Side-chain swaps in an antibody Fv against a DUF2147 domain protein

The binder covers a surface made mostly of loops, with parts of a helix and nearby strands, where aromatic and aliphatic side chains lie among charged ones. The target is a DUF2147 domain-containing protein from Bacteroidota. All structures and binding effects described here are computed, not measured.

Target sequence: MKYILLIALTFLFATQTRSHAKTLHTGSHVFTIQWISFNKASPGSVSIKSLGEDEYSIEGGQTDPATKEYVTIKGTFLDKGYTLKFNGRILSKINTINGGRPCERTGLSIFKATGTRKYWRLQQMLNCDGETTDYIDIFF

Starting Fv: VH: QVQLVQSGAELKKPGASVKLSCKASGYTFDDDRISWVKQATGQGLEWIGEIDLVEDKTYYNEKFKGRATLTADKSTSTAYMELRSLRSEDSAVYFCARWGPDDNKEIWGTGTTVTVSS VL: DIQMTQSPSSLSASVGDRVTITCKASDHIRGQLAWYQQKPGQAPRLLISGAYNLQTGVPSRFSGSGTGKDYTLTISSLQPEDFATYYCQQRFKNRRTFGGGTKVEIK

This is the structural model for those sequences.
């Protein structure tokens, strides 16, 4: 266990390890909802900027130019490593889901990375229709 | 090696209950869904229900709603399916399956045979 | 629940034949469709997810197509190891429904 703790420290300073999934990078990140195909639409993107300490701003989205389906995000988050504690607005509009009406998630949300995944996934997954699951992801 | 280990065969009488287990090995049991599927001898596949470990929600085929209960214990990485008020048509192999919609590979257990006879 | 009508229920074909299997959903499922292969005494094996996405280790002779309510599995050149029963499964709106299955027999 002692060497595992030393490895955790080297991730942050070249050799520290453990409960950290990834070091957050500012700038452009891929941002997606699973209903919008990469093959026919550009992957979405967000801009992440530091606000000091562990706080960041985030803004962007993904749009399917053919169907006009979209997801957007705007707000701030606290970077807790495996977890991003987001506060702001997430809006999605996917045809055939929620009657084709926009679904708004406003306020506090959690994005979580687990395992070998290369993204933080929104944990408030249930769509406004109460029956569809949305996978909304911020990629590392 | 990632796998789902299912509990052993069950012999039950009509009206009894059975609780089947499905234990994950070699991965974290807290970010997936576990489905349960019935297959009677010589018949097709029938979905019973699914437990979502992320949002702690369960979803059931209407045919089994009220008789089936899905639970999970994350500390032991084990999912459970309890089927109550057993009838002869509940005699089948019962599979559990782990499902993830992205980089998670779908994994099936080998099945548990339940026999209901008087 | 969304019903899945799978056809044919069985077929016989020769090695090298092109085989097609269809599934029709009773409502739009937005490409949330999987195809499974099952051999006697075994658990189902996922071949295709998302209507089109071939799973790792599945031969390229398998392909999926379709949109909305109508979906097709194609085996471009049937091999002896493809003797099995095939099932579609819809996965839309937190519910799953299997088709009735198609038994493929190789002469």

Numbering runs sequentially along each chain, without an antibody numbering scheme. Binder residues are labelled VH or VL, and unlabelled residues are the target's. Each mutant is built on and compared with the reference, the best design so far, initially the starting Fv.

Mutant 1. VL K93R alters a CDR-L3 lysine that lies against Glu131 and forms a salt bridge with it. The swap is predicted to leave the binder about as potent as the reference, which stays. Arginine keeps both interactions, probably because it too is long and positive, and adds a hydrogen bond to the Thr96 backbone without evident benefit.

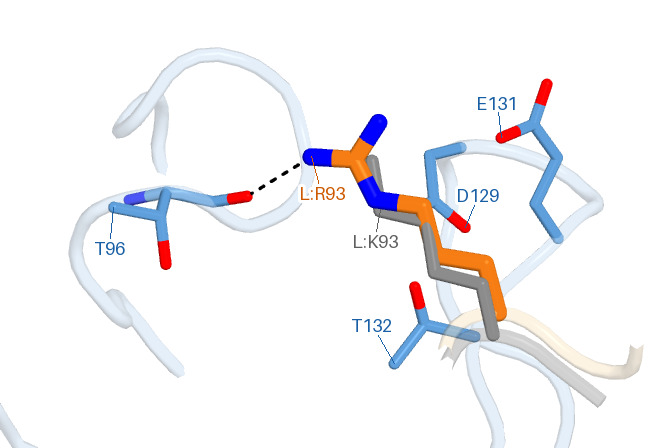
VL K93R near Thr96 and Glu131, with the old side chain gray, the new one orange and target residues blue. In every panel, a dashed line is a polar contact in that particular model; the text follows the consensus of the predictions, so the two can differ.

Mutant 2. VL K93S replaces the same partner of Glu131. Should the binder carry this swap, its predicted affinity falls sharply. No reliable bound structure emerges. Short, neutral serine presumably supplies neither the reach nor the charge that lysine and arginine share.

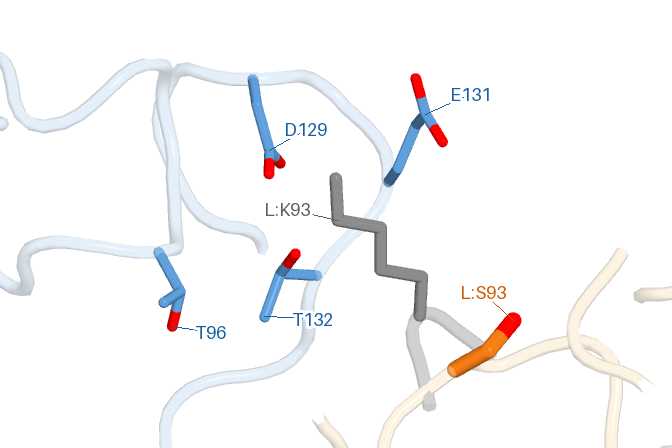
VL K93S near Asp129 and Glu131.

Mutant 3. VH E55I and D103H accompany VL R30N and Q32Y. In the reference, VH Glu55 rests on Met125 and hydrogen-bonds to its backbone, VH Asp103 pairs with Arg117, VL Arg30 engages Trp35 and Glu69, and VL Gln32 touches Trp35. Next to the reference, the mutant is predicted to bind far worse. Its placement is uncertain, and although two salt bridges are at stake, no single swap can be blamed.

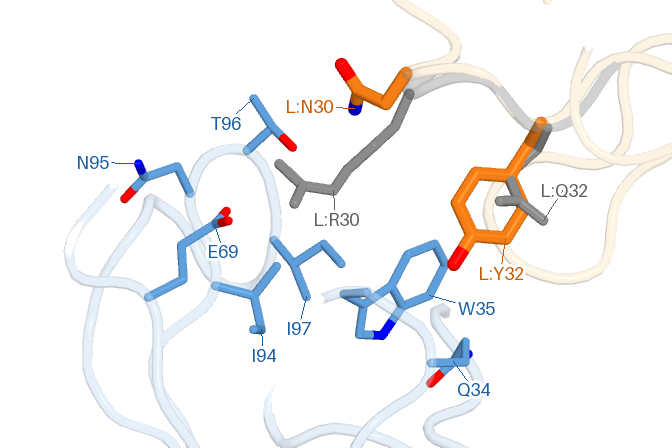
VL R30N and Q32Y near Trp35 and Glu69, with the two designs superimposed.

Mutant 4. VL R30H changes only the CDR-L1 arginine, which lies against Trp35, hydrogen-bonds to its backbone and forms a salt bridge with Glu69. Computed affinity stands far below that of the reference, and the complex is poorly defined. Histidine, shorter and mostly uncharged, probably cannot serve both partners.

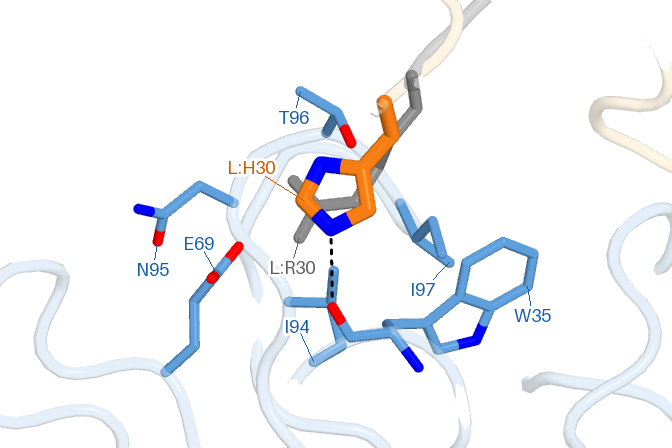
VL R30H near Trp35 and Glu69.

Mutant 5. VH E55W replaces the CDR-H2 glutamate that contacts Met125 and its backbone. The predicted verdict for binding is severe impairment, with no dependable binding geometry. A bulky indole may crowd this target loop, besides lacking the carboxylate that accepts the hydrogen bond.

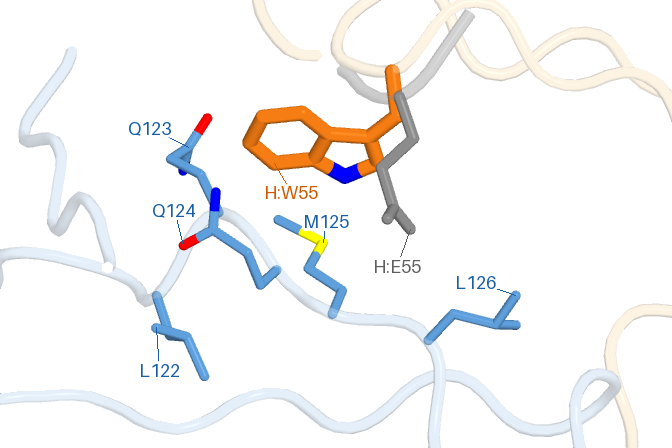
VH E55W beside Gln123, Met125 and Leu126, with the two designs superimposed.

Mutant 6. VH P101D and VL F92Q replace a CDR-H3 proline resting on Tyr135 and a CDR-L3 phenylalanine nestled against Trp35 and Ile97. Together they are expected to render the binder much less potent than the reference. The model finds no convincing complex. Both put polar groups against hydrophobic partners, so either could be responsible.

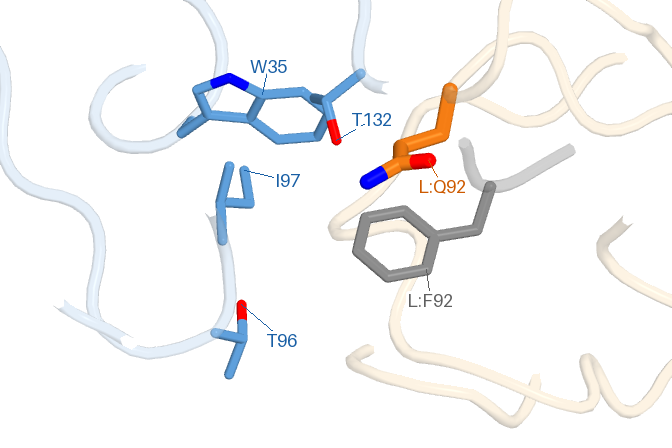
VL F92Q near Trp35 and Ile97.

Mutant 7. Four VH swaps come together: R33K, E55D, W99L and D103S. The original residues contact Thr133, Met125, Tyr135 and Arg117, respectively. Should the binder carry all four, its predicted affinity holds roughly steady, and the reference is retained. VH Lys33 still hydrogen-bonds to Thr133, while the other three make no lasting contact. VL Asn94 loses a hydrogen bond to the Glu131 backbone, but new contacts may compensate: VH Asp30 with Thr114, VL Arg30 with Asn39, and VL Lys93 with Asp129.

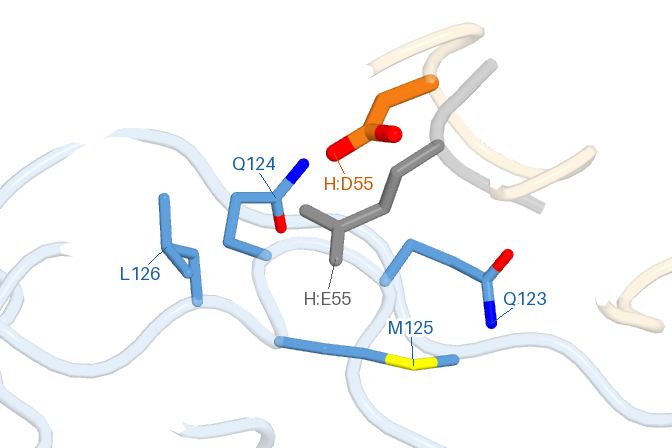
VH E55D beside Gln123, Met125 and Leu126.

Mutant 8. VH R33N and E55D revisit the residues that hydrogen-bond to Thr133 and the Met125 backbone. Next to the reference, this mutant is modelled to bind much worse, and it cannot be placed reliably. VH Asp55 is tolerated in mutant 7, which casts suspicion on VH Asn33, but the accompanying swaps differ and the cause remains unclear.

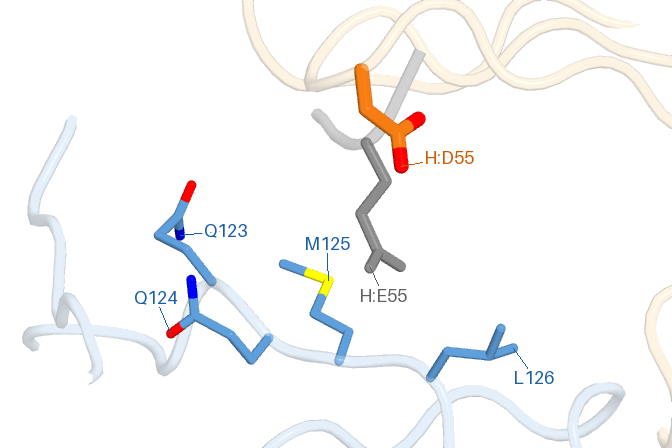
VH E55D near Met125 and Leu126, with the two designs superimposed.

Mutant 9. VL K93Y and N94L change the lysine paired with Glu131 and the asparagine that hydrogen-bonds to Thr133 and the Glu131 backbone. Predicted affinity lies well below that of the reference, with no trustworthy bound structure. Tyrosine lacks the positive charge and leucine's side chain cannot hydrogen-bond, so both plausibly suit this polar loop poorly.

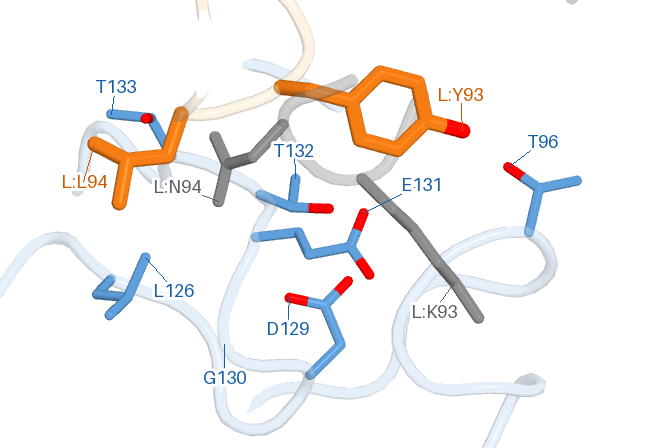
VL K93Y and N94L near Glu131, Thr132 and Thr133.

Mutant 10. VH D52E and VL Y52S alter CDR-H2 and CDR-L2 residues that have no persistent target contact. The computed verdict for binding is improvement, and this mutant becomes the reference. VH Glu52 just grazes Met125, and VL Ser52 stays out of contact. Elsewhere, VH Pro101 settles against Arg121 while VH Trp99 leaves Tyr135. These shifts do not clearly explain the gain.

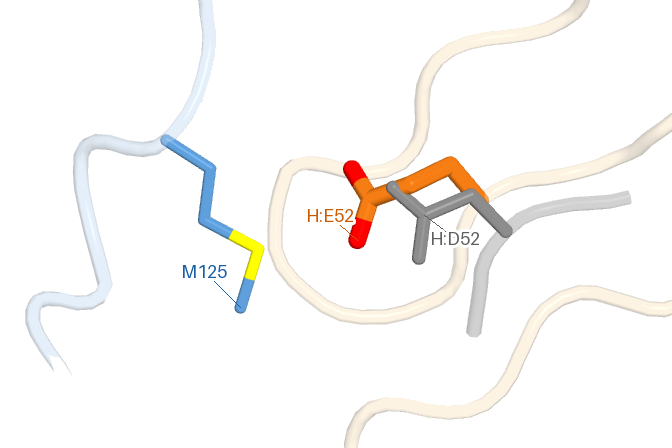
VH D52E near Met125.

Mutant 11. VH E55H and P101T join VL Q32L and N94S. VH Glu55 now contacts Gln124 and the backbone of Met125 and Leu126, and VH Pro101 lies against Arg121 and Tyr135. VL Gln32 touches Trp35, and VL Asn94 bonds to Glu131 and Thr133. The set is predicted to make the binder far less potent than the reference. No credible complex results, perhaps because four contact sites are disturbed at once.

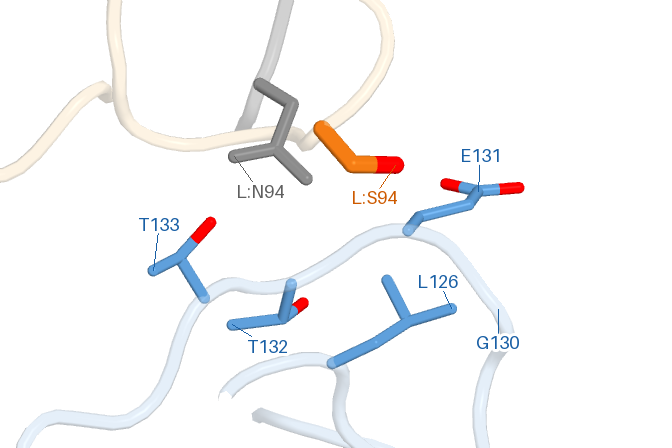
VL N94S near Glu131, Thr132 and Thr133.

Mutant 12. VH Y59D replaces a CDR-H2 tyrosine that only brushes Leu126. Should the binder carry it, predicted affinity rises, making this mutant the reference. The aspartate makes no stable contact. VL Asn94 gains a hydrogen bond to the Thr133 backbone, while VH Val54 and Glu55 release Met125, and the latter also leaves Gln124. The benefit may be indirect, through a slight repositioning of the Fv.

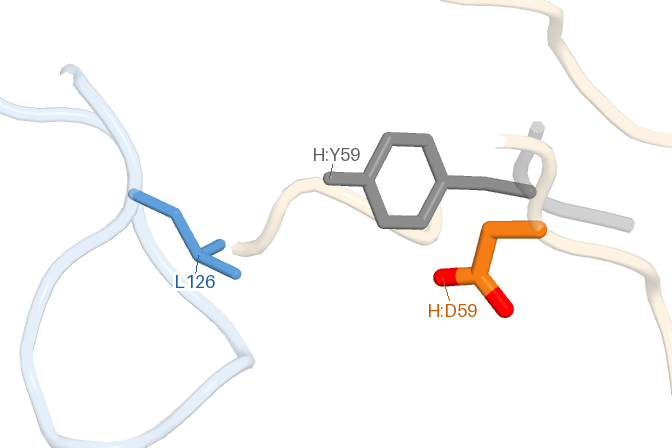
VH Y59D near Leu126.

Mutant 13. VH D30E, R33L, G100D and N104Q span CDR-H1 and CDR-H3. Beforehand, VH Asp30 skims Thr114, VH Arg33 hydrogen-bonds to Thr133, and the other two make no steady contact. Next to the reference, the mutant is expected to bind better, and it takes over that role. VH Glu30 hydrogen-bonds to the Gly115 backbone, and both VH Asp100 and the unchanged VH Asp32 form new salt bridges with Arg117. VH Leu33 and Gln104 lightly touch Tyr135 and Phe38, respectively. Added negative charge around Arg117 may outweigh the lost Thr133 bond, though no swap is tested alone.

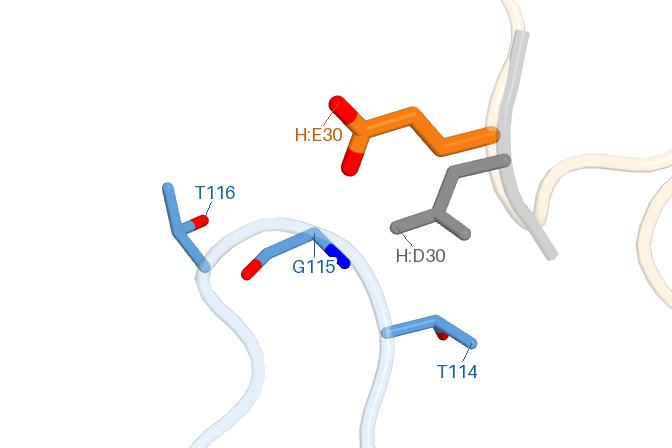
VH D30E near Thr114 and Gly115, with the two designs superimposed.

Mutant 14. VH E30R and D102S replace the glutamate bonded to Gly115 and an aspartate that pairs with Arg117 and Arg121 and hydrogen-bonds to Tyr119. Modelled affinity stands far below that of the reference, which stays. VH Arg30 lies against Thr114 and Gly115 without the hydrogen bond, VH Ser102 hardly reaches Arg117 and Tyr119, and VH Asp32 loses its salt bridge. Both swaps make the binder less negative beside a basic patch, which probably accounts for the loss.

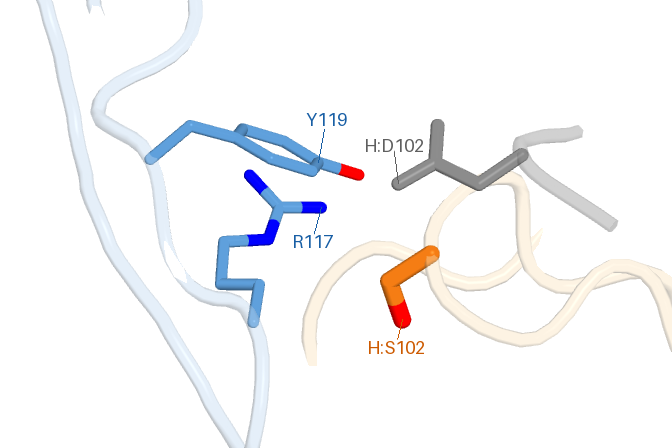
VH D102S near Arg117 and Tyr119, with the two designs superimposed.

The best design overall is mutant 13, carrying VH D30E, R33L, D52E, Y59D, G100D and N104Q with VL Y52S. Its interface is modelled with confidence, and it is predicted to bind far better than the starting Fv.

Final Fv: VH: QVQLVQSGAELKKPGASVKLSCKASGYTFEDDLISWVKQATGQGLEWIGEIELVEDKTDYNEKFKGRATLTADKSTSTAYMELRSLRSEDSAVYFCARWDPDDQKEIWGTGTTVTVSS VL: DIQMTQSPSSLSASVGDRVTITCKASDHIRGQLAWYQQKPGQAPRLLISGASNLQTGVPSRFSGSGTGKDYTLTISSLQPEDFATYYCQQRFKNRRTFGGGTKVEIK

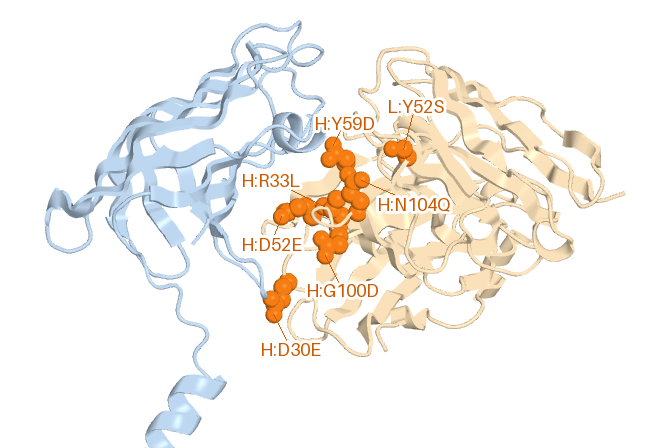
The final complex, with the target pale blue, the binder pale orange and side chains that differ from the start as orange spheres.

The predictions favor acidic side chains at VH 31, 32, 100 and 102 around Arg117, with the last also reaching Tyr119 and Arg121. They favor long, positive side chains on the other chain: arginine at VL 30 for Trp35 and Glu69, and lysine or arginine at VL 93 for Glu131. On evidence from combined swaps only, they also favor keeping VL Phe92 against Trp35 and Ile97, VH Pro101 against Tyr135, and VL Asn94 bonded to Glu131 and Thr133. The changes to avoid are shorter, neutral residues at VL 30 or 93, tryptophan at VH 55, and loss of negative charge facing the target's arginines around VH 102.